The target is a HicB family protein from Lichenibacterium minor: MKPYIGIVHHDAGSAYGVTFPDASGCFSASDTIDDVFVTAEEALGLWLETAAAEMSAIPQPRDLSVLRCDAHWVESFADAAFVIAVPSPARAFHVAA

The starting binder is an antibody Fv: VH: QVQLVQSGAEVKKPGSSVKVSCKASGGRLSNYQISWVRQAPGQGLEWMGWIFLRFRARNYAQKFQGRVIITADESSNTAYMELNSLKSEDTAVYYCAKNMLFHVGSRIYIGAGPADIWGQGTMVTVSS VL: DIVLTQTPLSLPVSLGDQASISCRSSQSVPEIGGLRPMHWYLQKPGQSPKLLIYKTSNRASGVPDRFSGSGSGTDFTLKISRVEAEDLGVYFCSQVNIGLPETFGAGTKLELK

Structure prediction before any mutation:
């Protein structure tokens, strides 16, 4: 399963923020660079679990080369501190009560 | 307490553009997901898009893709919505609104939330 | 795309009546991680919409306890136990889905008989 690309931004004096071009509305914030990946993975896991319950089809992750050419994301990539690839969890489904 | 104050009413001709401002007070705009919603006279509510400046993220409704530009300026604490190629059916009240953010623990995992704070609305009239 | 169907579109009442407004979603609205995305707004004449109920049953700040929300799956209900003059206006249900735009019902006008 292909990972989702996360774009990481870090303004001086603020947290590391992650957004996912292919998981719209999925965000995470971390105070330290060491926590960026873990926090982003947890956010993506929650997003995928919710999307599986609410959407008939989960958006597939696109390759970085494709995303860099997407006009919607060009400015976000230009301002990025770095980019991460976040694996999809194997359990992207909701839990019955 | 967060407040959103919008720019004044505008009268425009078809084919022109309008840019509506939404100034936040009582909080930093960059920490909020700001949505734009319009309401034609006697009609319901229509979502146009949102911006979340901290994450350099935007999302536009397909209907408005290519005509709407949503921006924000952190230094003035103000969001903007620009609608181009205006038509008479674009006559509406335009609202900005702050969405609720849903969290898990001390980390921020932002899910879809409704708008809990609304601007006063900006009437845009498009007439020939 | 999700379609929200509100009934009735107009609800004439007398002050003191109970009122009940229905919203039906074209797709089931699941409860995931405590997320229940059906929301309700009240728009009084000449005013902005105000959030009334979020996540099906939670009252927004300052909303009196005569308002209650309930529902699951495709069927959701807003109830007013005793209508007051300040409750008159148009009620919208709304669903906010991850990855999709917020959608709104067509509205229910609560008005005096």
């Amino acid at each position: 399963m292909k990972p989702y690309i996360g774009i990481v931004h870090h303004d001086a004096g603020s947290a590391y923020g992650v957004t996912f071009p292919d998981a719209s509305g999925c965000f995470s914030a971390s105070d330290t660079i060491d926590d960026v990946f873990v926090t982003a993975e947890e956010a993506l896991g929650l997003w995928l679990e919710t999307a599986a319950a609410e959407m008939s089809a989960i958006p597939q992750p696109r390759d970085l080369s494709v995303l860099r050419c997407d006009a919607h994301w060009v400015e976000s990539f230009a301002d990025a501190a770095f980019v991460i690839a976040v694996p999809s969890p194997a359990r992207a489904f909701h839990v019955a009560a | 307490q967060v407040q959103l104050v919008q720019s004044g009413a505008e009268v425009k001709k078809p084919g022109s553009s309008v840019k509506v401002s939404c100034k936040a007070s009582g909080g930093r705009l960059s920490n909020y997901q700001i949505s734009w919603v319009r309401q034609a006279p006697g009609q319901g509510l229509e979502w146009m898009g949102w911006i979340f400046l901290r994450f350099r993220a935007r999302n536009y409704a397909q209907k408005f893709q290519g005509r709407v530009i949503i921006t924000a300026d952190e230094s003035s604490n103000t969001a903007y919505m620009e609608l181009n190629s205006l038509k008479s059916e674009d006559t509406a009240v335009y609202y900005c609104a702050k969405n609720m953010l849903f969290h898990v623990g001390s980390r921020i995992y932002i899910g879809a939330g409704p708008a809990d704070i609304w601007g006063q609305g900006t009437m845009v009239t498009v007439s020939s | 795309d999700i379609v929200l169907t509100q009934t009735p579109l107009s609800l004439p009442v007398s002050l003191g009546d109970q009122a009940s407004i229905s919203c039906r979603s074209s797709q089931s609205v699941p409860e995931i991680g405590g997320l229940r995305p059906m929301h309700w707004y009240l728009q009084k004449p000449g005013q902005s919409p105000k959030l009334l109920i979020y996540k099906t049953s939670n009252r927004a700040s300052g909303v009196p306890d005569r308002f209650s929300g309930s529902g699951s799956g495709t069927d959701f209900t807003l109830k007013i136990s005793r209508v007051e003059a300040e409750d008159l206006g148009v009620y919208f249900c709304s669903q906010v889905n991850i990855g999709l735009p917020e959608t709104f019902g067509a509205g229910t006008k609560l008005e005096l008989k």

H: and L: mark the binder's heavy and light chains, each numbered sequentially rather than by an antibody scheme. Residues without a prefix belong to the target. All structures and binding effects here are model predictions, not experimental findings.

The site spans strands and helices. At the start, CDR-H2 gathers around the strand residue F27 and reaches H9, D11 and S76. CDR-H3 touches helical T39 and L46, while the light chain meets W47, T50, A53 and E54. Each round is compared with the incumbent, the best design so far.

A colleague expects H:F55A to bind more poorly than the starting design. Does the prediction agree? Yes, it does. In CDR-H2, H:F55 lies against G17, V18 and F27, and with alanine the model finds no reliable placement for the binder. The ring probably helps anchor the loop on these strands.

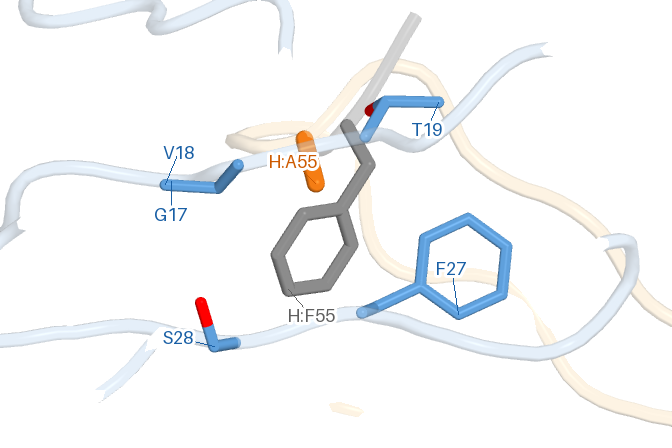
H:F55A near G17, V18 and F27, with the old side chain gray, the new one orange and target residues blue. Each close-up shows one of several predicted models, with close polar atoms joined by dashes; the discussion ignores those that don't recur across predictions.

Suppose L:G33L is introduced. What happens to predicted binding? It improves, and the substitution is kept. Glycine at this CDR-L1 position makes no lasting contact, whereas leucine reaches L46, and H:I110 gains contact with W47. Covering more of the hydrophobic helix face is the likely benefit.

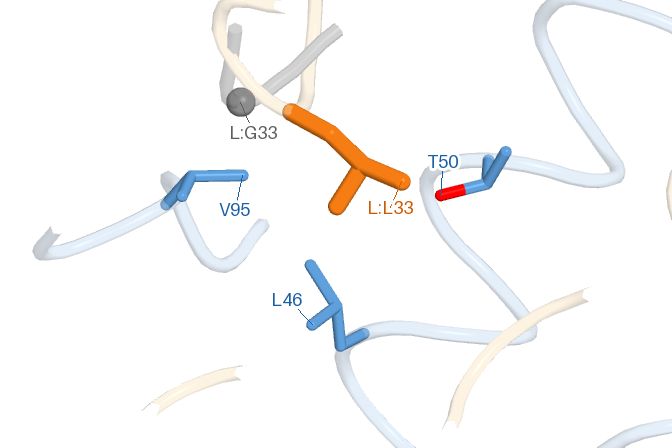
L:G33L with L46, T50 and V95.

Is the computed effect of H:R107W on affinity positive, negative or null? Essentially null, so arginine stays. Both residues touch A29 and hydrogen-bond to it backbone to backbone. Tryptophan also reaches S30 and D31 to no evident benefit, suggesting that this CDR-H3 position works mainly through its main chain.

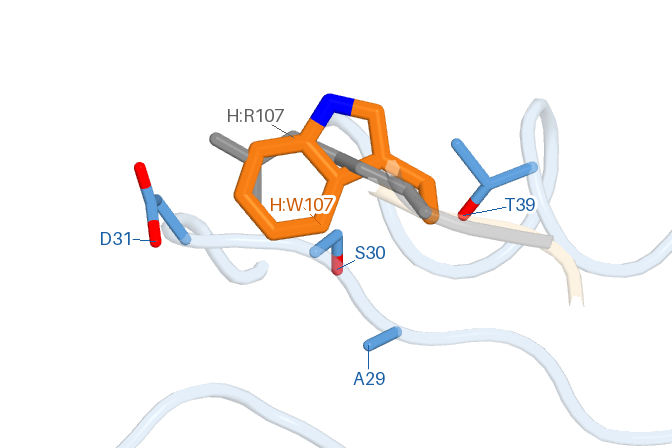
H:R107W beside A29, S30 and D31.

If you try H:R56I, what outcome should you anticipate? A decline in predicted binding. This CDR-H2 arginine rests against H9 and S76 and forms salt bridges with D11 and D79. Isoleucine keeps the packing and a backbone hydrogen bond to S76, and also touches E75 and D79, but it cannot pair with the acids. The lost charge probably explains the decline.

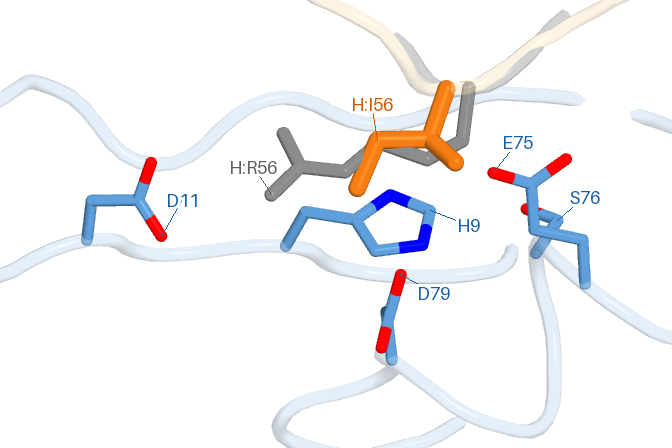
H:R56I among H9, D11, S76 and D79.

Is your colleague right that L:G99T binds more poorly than the incumbent? No, it is predicted to bind more strongly and takes over. The CDR-L3 glycine only grazes S24. Threonine sits against W47 and S56 and hydrogen-bonds to S56, while L:I32 gains contact with T50. A small side chain with both a methyl and a hydroxyl seems well matched to these neighbors.

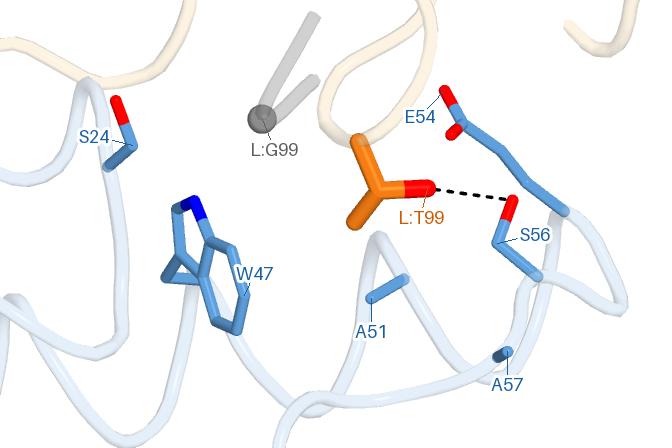
L:G99T with S24, W47 and S56.

Suppose H:R56N/H:A57L goes in. How does modelled binding respond? It weakens. Asparagine touches H9 but gives up the salt bridges, and leucine adds G17 to alanine's contact with F27. The binder shifts: H:R54 engages A15 and D31, while H:F52 and H:F55 leave F27. Either the lost charge or the added bulk could be responsible.

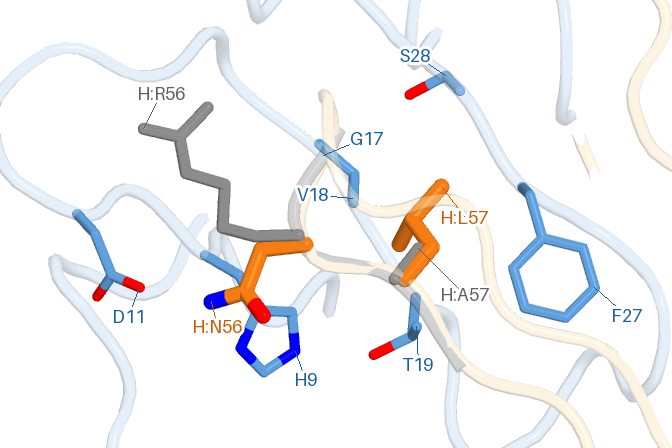
H:R56N/H:A57L near H9, D11, G17 and F27, with the old binder laid onto the new pose.

Does H:A57R raise predicted affinity, lower it or leave it alone? It lowers it sharply. Alanine tucks against F27, and with arginine no dependable binding arrangement emerges. A long, charged side chain probably cannot fit beside that ring.

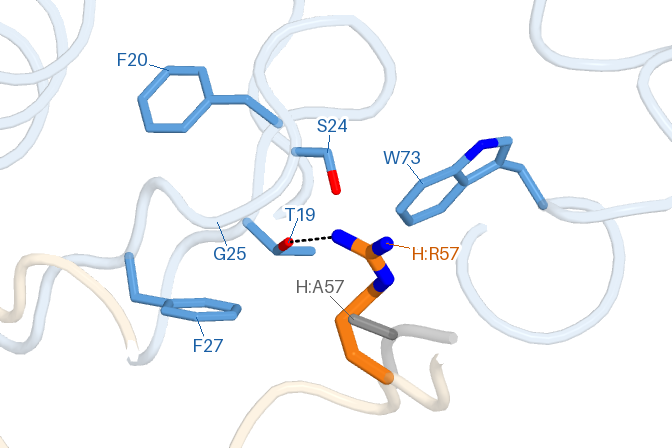
H:A57R near T19, F27 and W73.

What would you expect from H:R56P? A large drop in predicted binding. Proline holds none of arginine's contacts with H9, D11, S76 or D79, and L:I32 loses T50. Besides removing the charge, proline restricts the backbone and may distort CDR-H2.

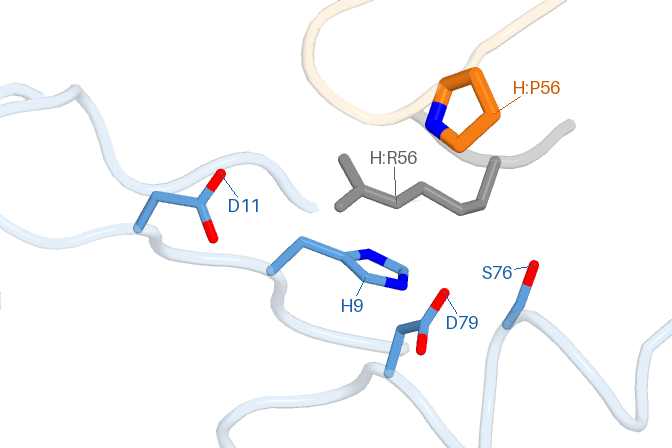
H:R56P with H9, D11, S76 and D79.

Your colleague thinks H:F52Y/H:I110V binds less well than the incumbent. Is that so? According to the model, yes. Tyrosine still meets F27, but in CDR-H3 valine contacts F27 instead of isoleucine's partners, L46 and W47. The pose moves, and H:R107 trades its backbone bond with A29 for a salt bridge to E42, while H:I108 leaves E42 and A43. A loosened hold on the helix is plausible, though neither substitution is tested alone.

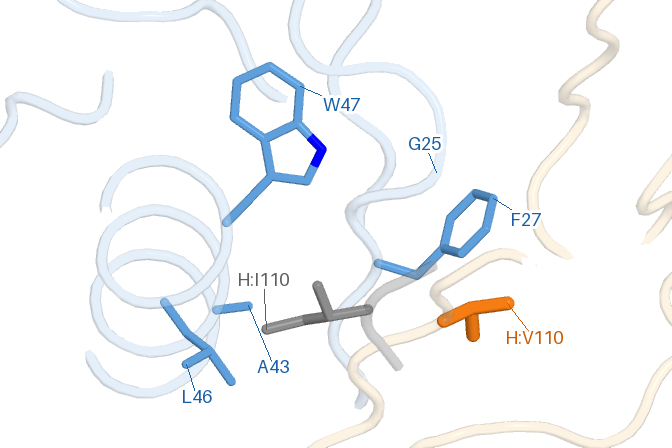
H:I110V with F27, L46 and W47.

Suppose H:F52R is made. What becomes of predicted binding? It weakens greatly. Arginine still touches F27, but L:T99 loses S56, and new contacts from H:F55 to T19 and H:R107 to E42 do not compensate. A charged group is probably a poor replacement for ring-to-ring packing.

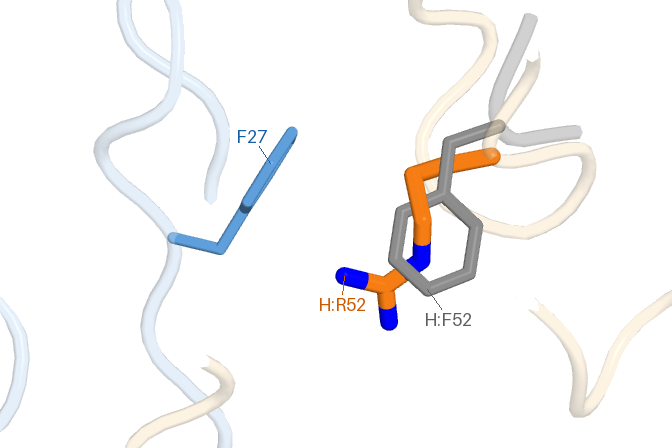
H:F52R beside F27.

Is the modelled effect of H:R56V/L:R36K positive, negative or null? Negative. Valine touches H9, E75 and S76 without forming salt bridges, and H:A57 moves from F27 to W73. Neither arginine nor lysine at L:36 holds a contact with the target. Given the earlier results at H:56, its missing charge is the likelier cause.

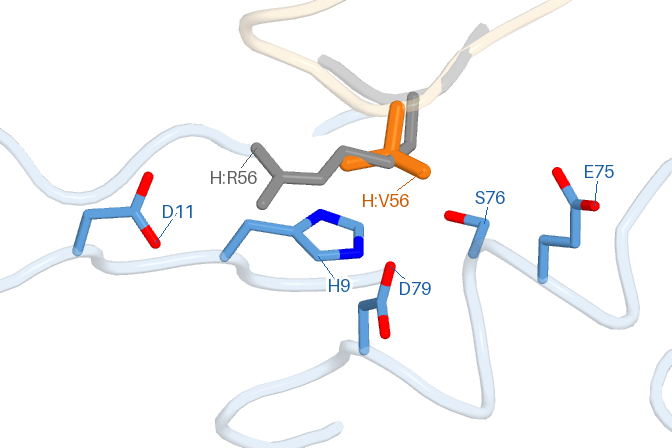
H:R56V among H9, D11, E75, S76 and D79.

If you try H:I108T, what do you anticipate? Poorer predicted binding. This CDR-H3 isoleucine lies against E42 and A43. Threonine keeps those neighbors and adds T39, and H:F55 gains T19, so the contacts alone do not explain the decline. Threonine's smaller hydrophobic surface may matter.

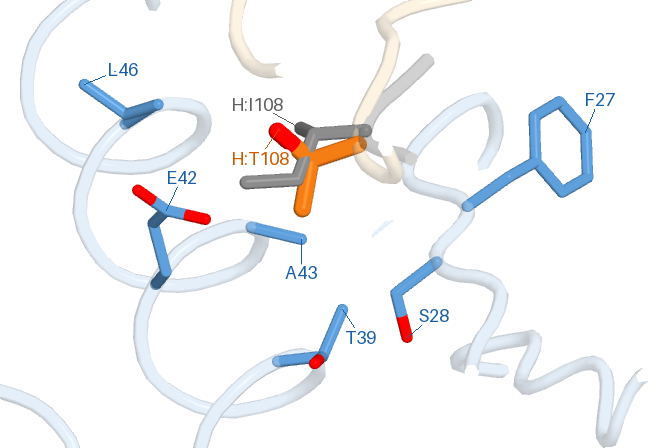
H:I108T with T39, E42 and A43.

Does H:F55Y/L:I32V bind more poorly, as your colleague suspects? No, predicted binding strengthens, and the pair is carried forward. Tyrosine preserves the ring's contacts with G17 and F27 and adds V18, while valine in CDR-L1 touches T50 just as isoleucine does. Elsewhere, H:R54 hydrogen-bonds to S14 and H:I108 reaches L46. The fit may be snugger, but the credit cannot be divided between the substitutions.

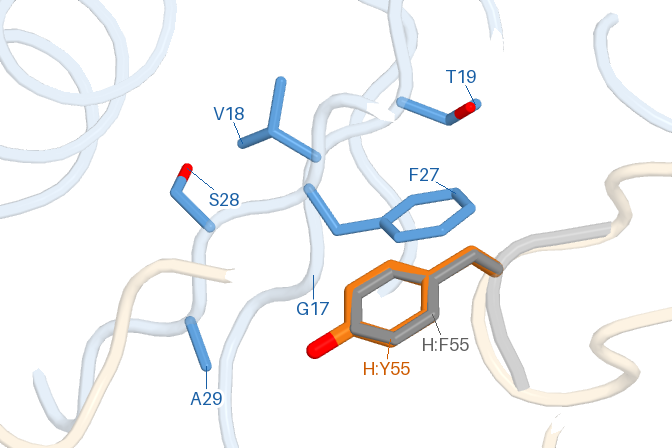
H:F55Y against G17, V18 and F27.

Suppose H:Y109L is added. What happens to computed binding? It improves, giving a new incumbent. At this CDR-H3 position, both residues lie against F27 and share backbone hydrogen bonding with it. The gains appear in CDR-H2, where H:Y55 makes a backbone hydrogen bond to T19 and H:N59 bonds to S24. The smaller leucine may let that loop settle more closely.

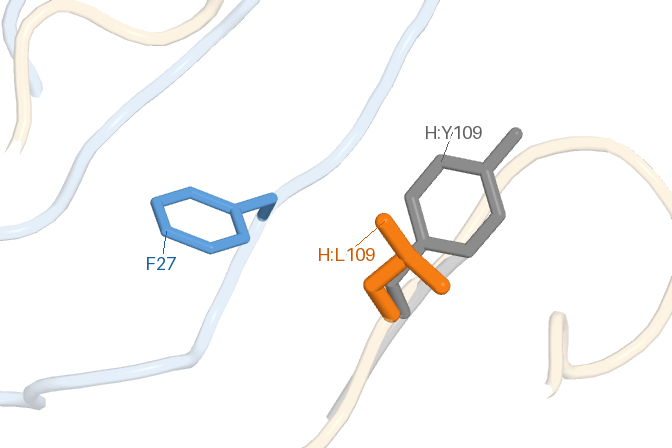
H:Y109L beside F27.

Is the effect of H:L109F on predicted affinity positive, negative or null? Negative, so leucine remains. The interactions with F27 persist and H:Q65 gains a hydrogen bond to H72, but backbone hydrogen bonds from H:Y55 to T19 and H:R58 to H72 disappear. Both tyrosine and phenylalanine trail leucine, suggesting that a ring here crowds the interface.

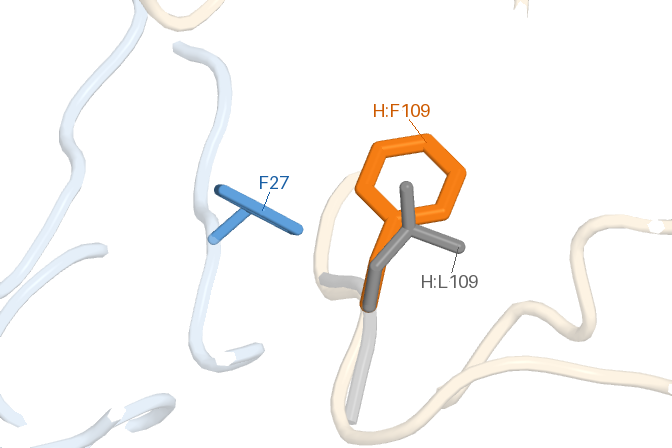
H:L109F beside F27.

What outcome would you anticipate for H:A57S? Essentially no change in predicted binding, and alanine stays. Serine touches F27 and W73 as alanine does, although H:R58 loses its salt bridge with E75. Set beside the arginine result, this suggests that staying small is what counts.

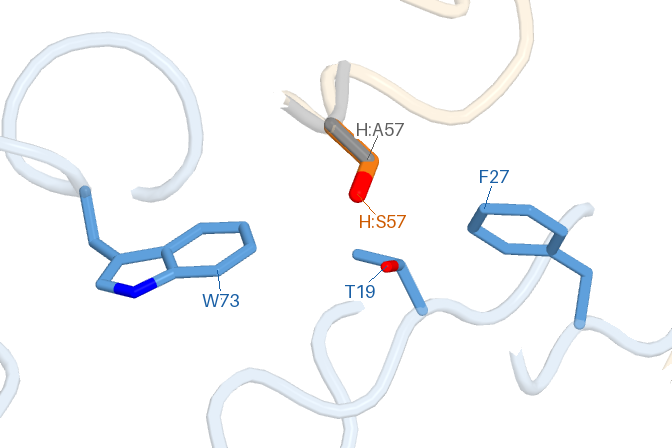
H:A57S with T19, F27 and W73.

Your colleague believes H:I110P binds more poorly than the incumbent. Does the model concur? Yes, and by a wide margin. Isoleucine nestles against A43, L46 and W47, whereas proline touches F27. The binder shifts, making some new contacts but separating H:R56 from S76 and breaking backbone bonds to T19 and H72. Proline probably both removes a hydrophobic anchor and reshapes CDR-H3.

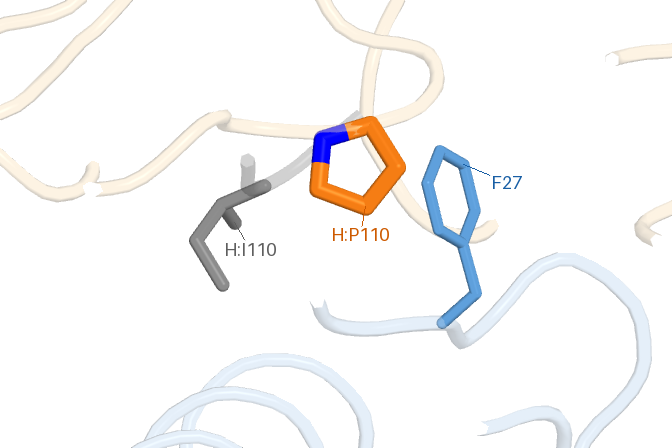
H:I110P near F27, with the old binder laid onto the new pose.

Suppose L:I98V is introduced. What happens to predicted binding? Very little, and isoleucine is retained. Valine covers the same W47, T50 and A51 from CDR-L3. It adds a backbone hydrogen bond to E54, while H:R58 loses its own to H72. Isoleucine's extra carbon appears dispensable.

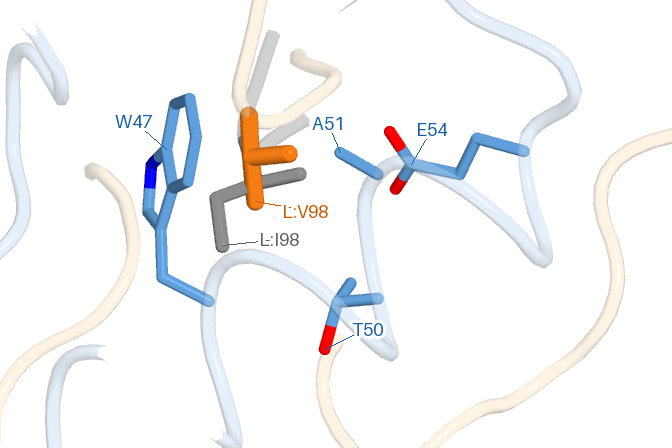
L:I98V with W47, T50, A51 and E54.

The best design overall carries H:F55Y/H:Y109L/L:I32V/L:G33L/L:G99T. It is predicted to bind far better than the start, with a confidently modelled interface.

Its sequence is: VH: QVQLVQSGAEVKKPGSSVKVSCKASGGRLSNYQISWVRQAPGQGLEWMGWIFLRYRARNYAQKFQGRVIITADESSNTAYMELNSLKSEDTAVYYCAKNMLFHVGSRILIGAGPADIWGQGTMVTVSS VL: DIVLTQTPLSLPVSLGDQASISCRSSQSVPEVLGLRPMHWYLQKPGQSPKLLIYKTSNRASGVPDRFSGSGSGTDFTLKISRVEAEDLGVYFCSQVNITLPETFGAGTKLELK

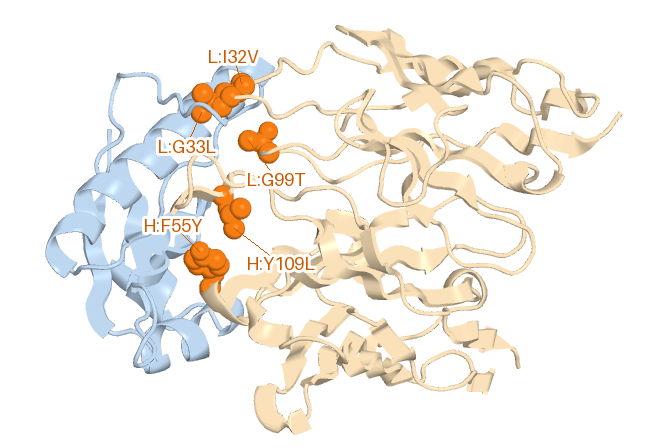
The final complex, with the target pale blue, the binder pale orange and side chains that differ from the start as orange spheres.

The predictions favor a binder that surrounds F27 with well-fitted side chains: aromatic rings at H:52 and H:55, a small residue at H:57, and leucine rather than a ring at H:109. They also favor arginine at H:56, facing D11 and D79. CDR-H3 holds the strands through backbone bonds from H:107, H:109 and H:111 to A29, F27 and G25.

Along the helix from E42 to A51, the model prefers aliphatic side chains: isoleucine at H:108 and H:110, leucine at L:33, and isoleucine or valine at L:98. Threonine at L:99 links W47 with S56. The predictions argue against arginine at H:52 or H:57, proline at H:56 or H:110, removing the ring at H:55 or the charge at H:56, and threonine at H:108.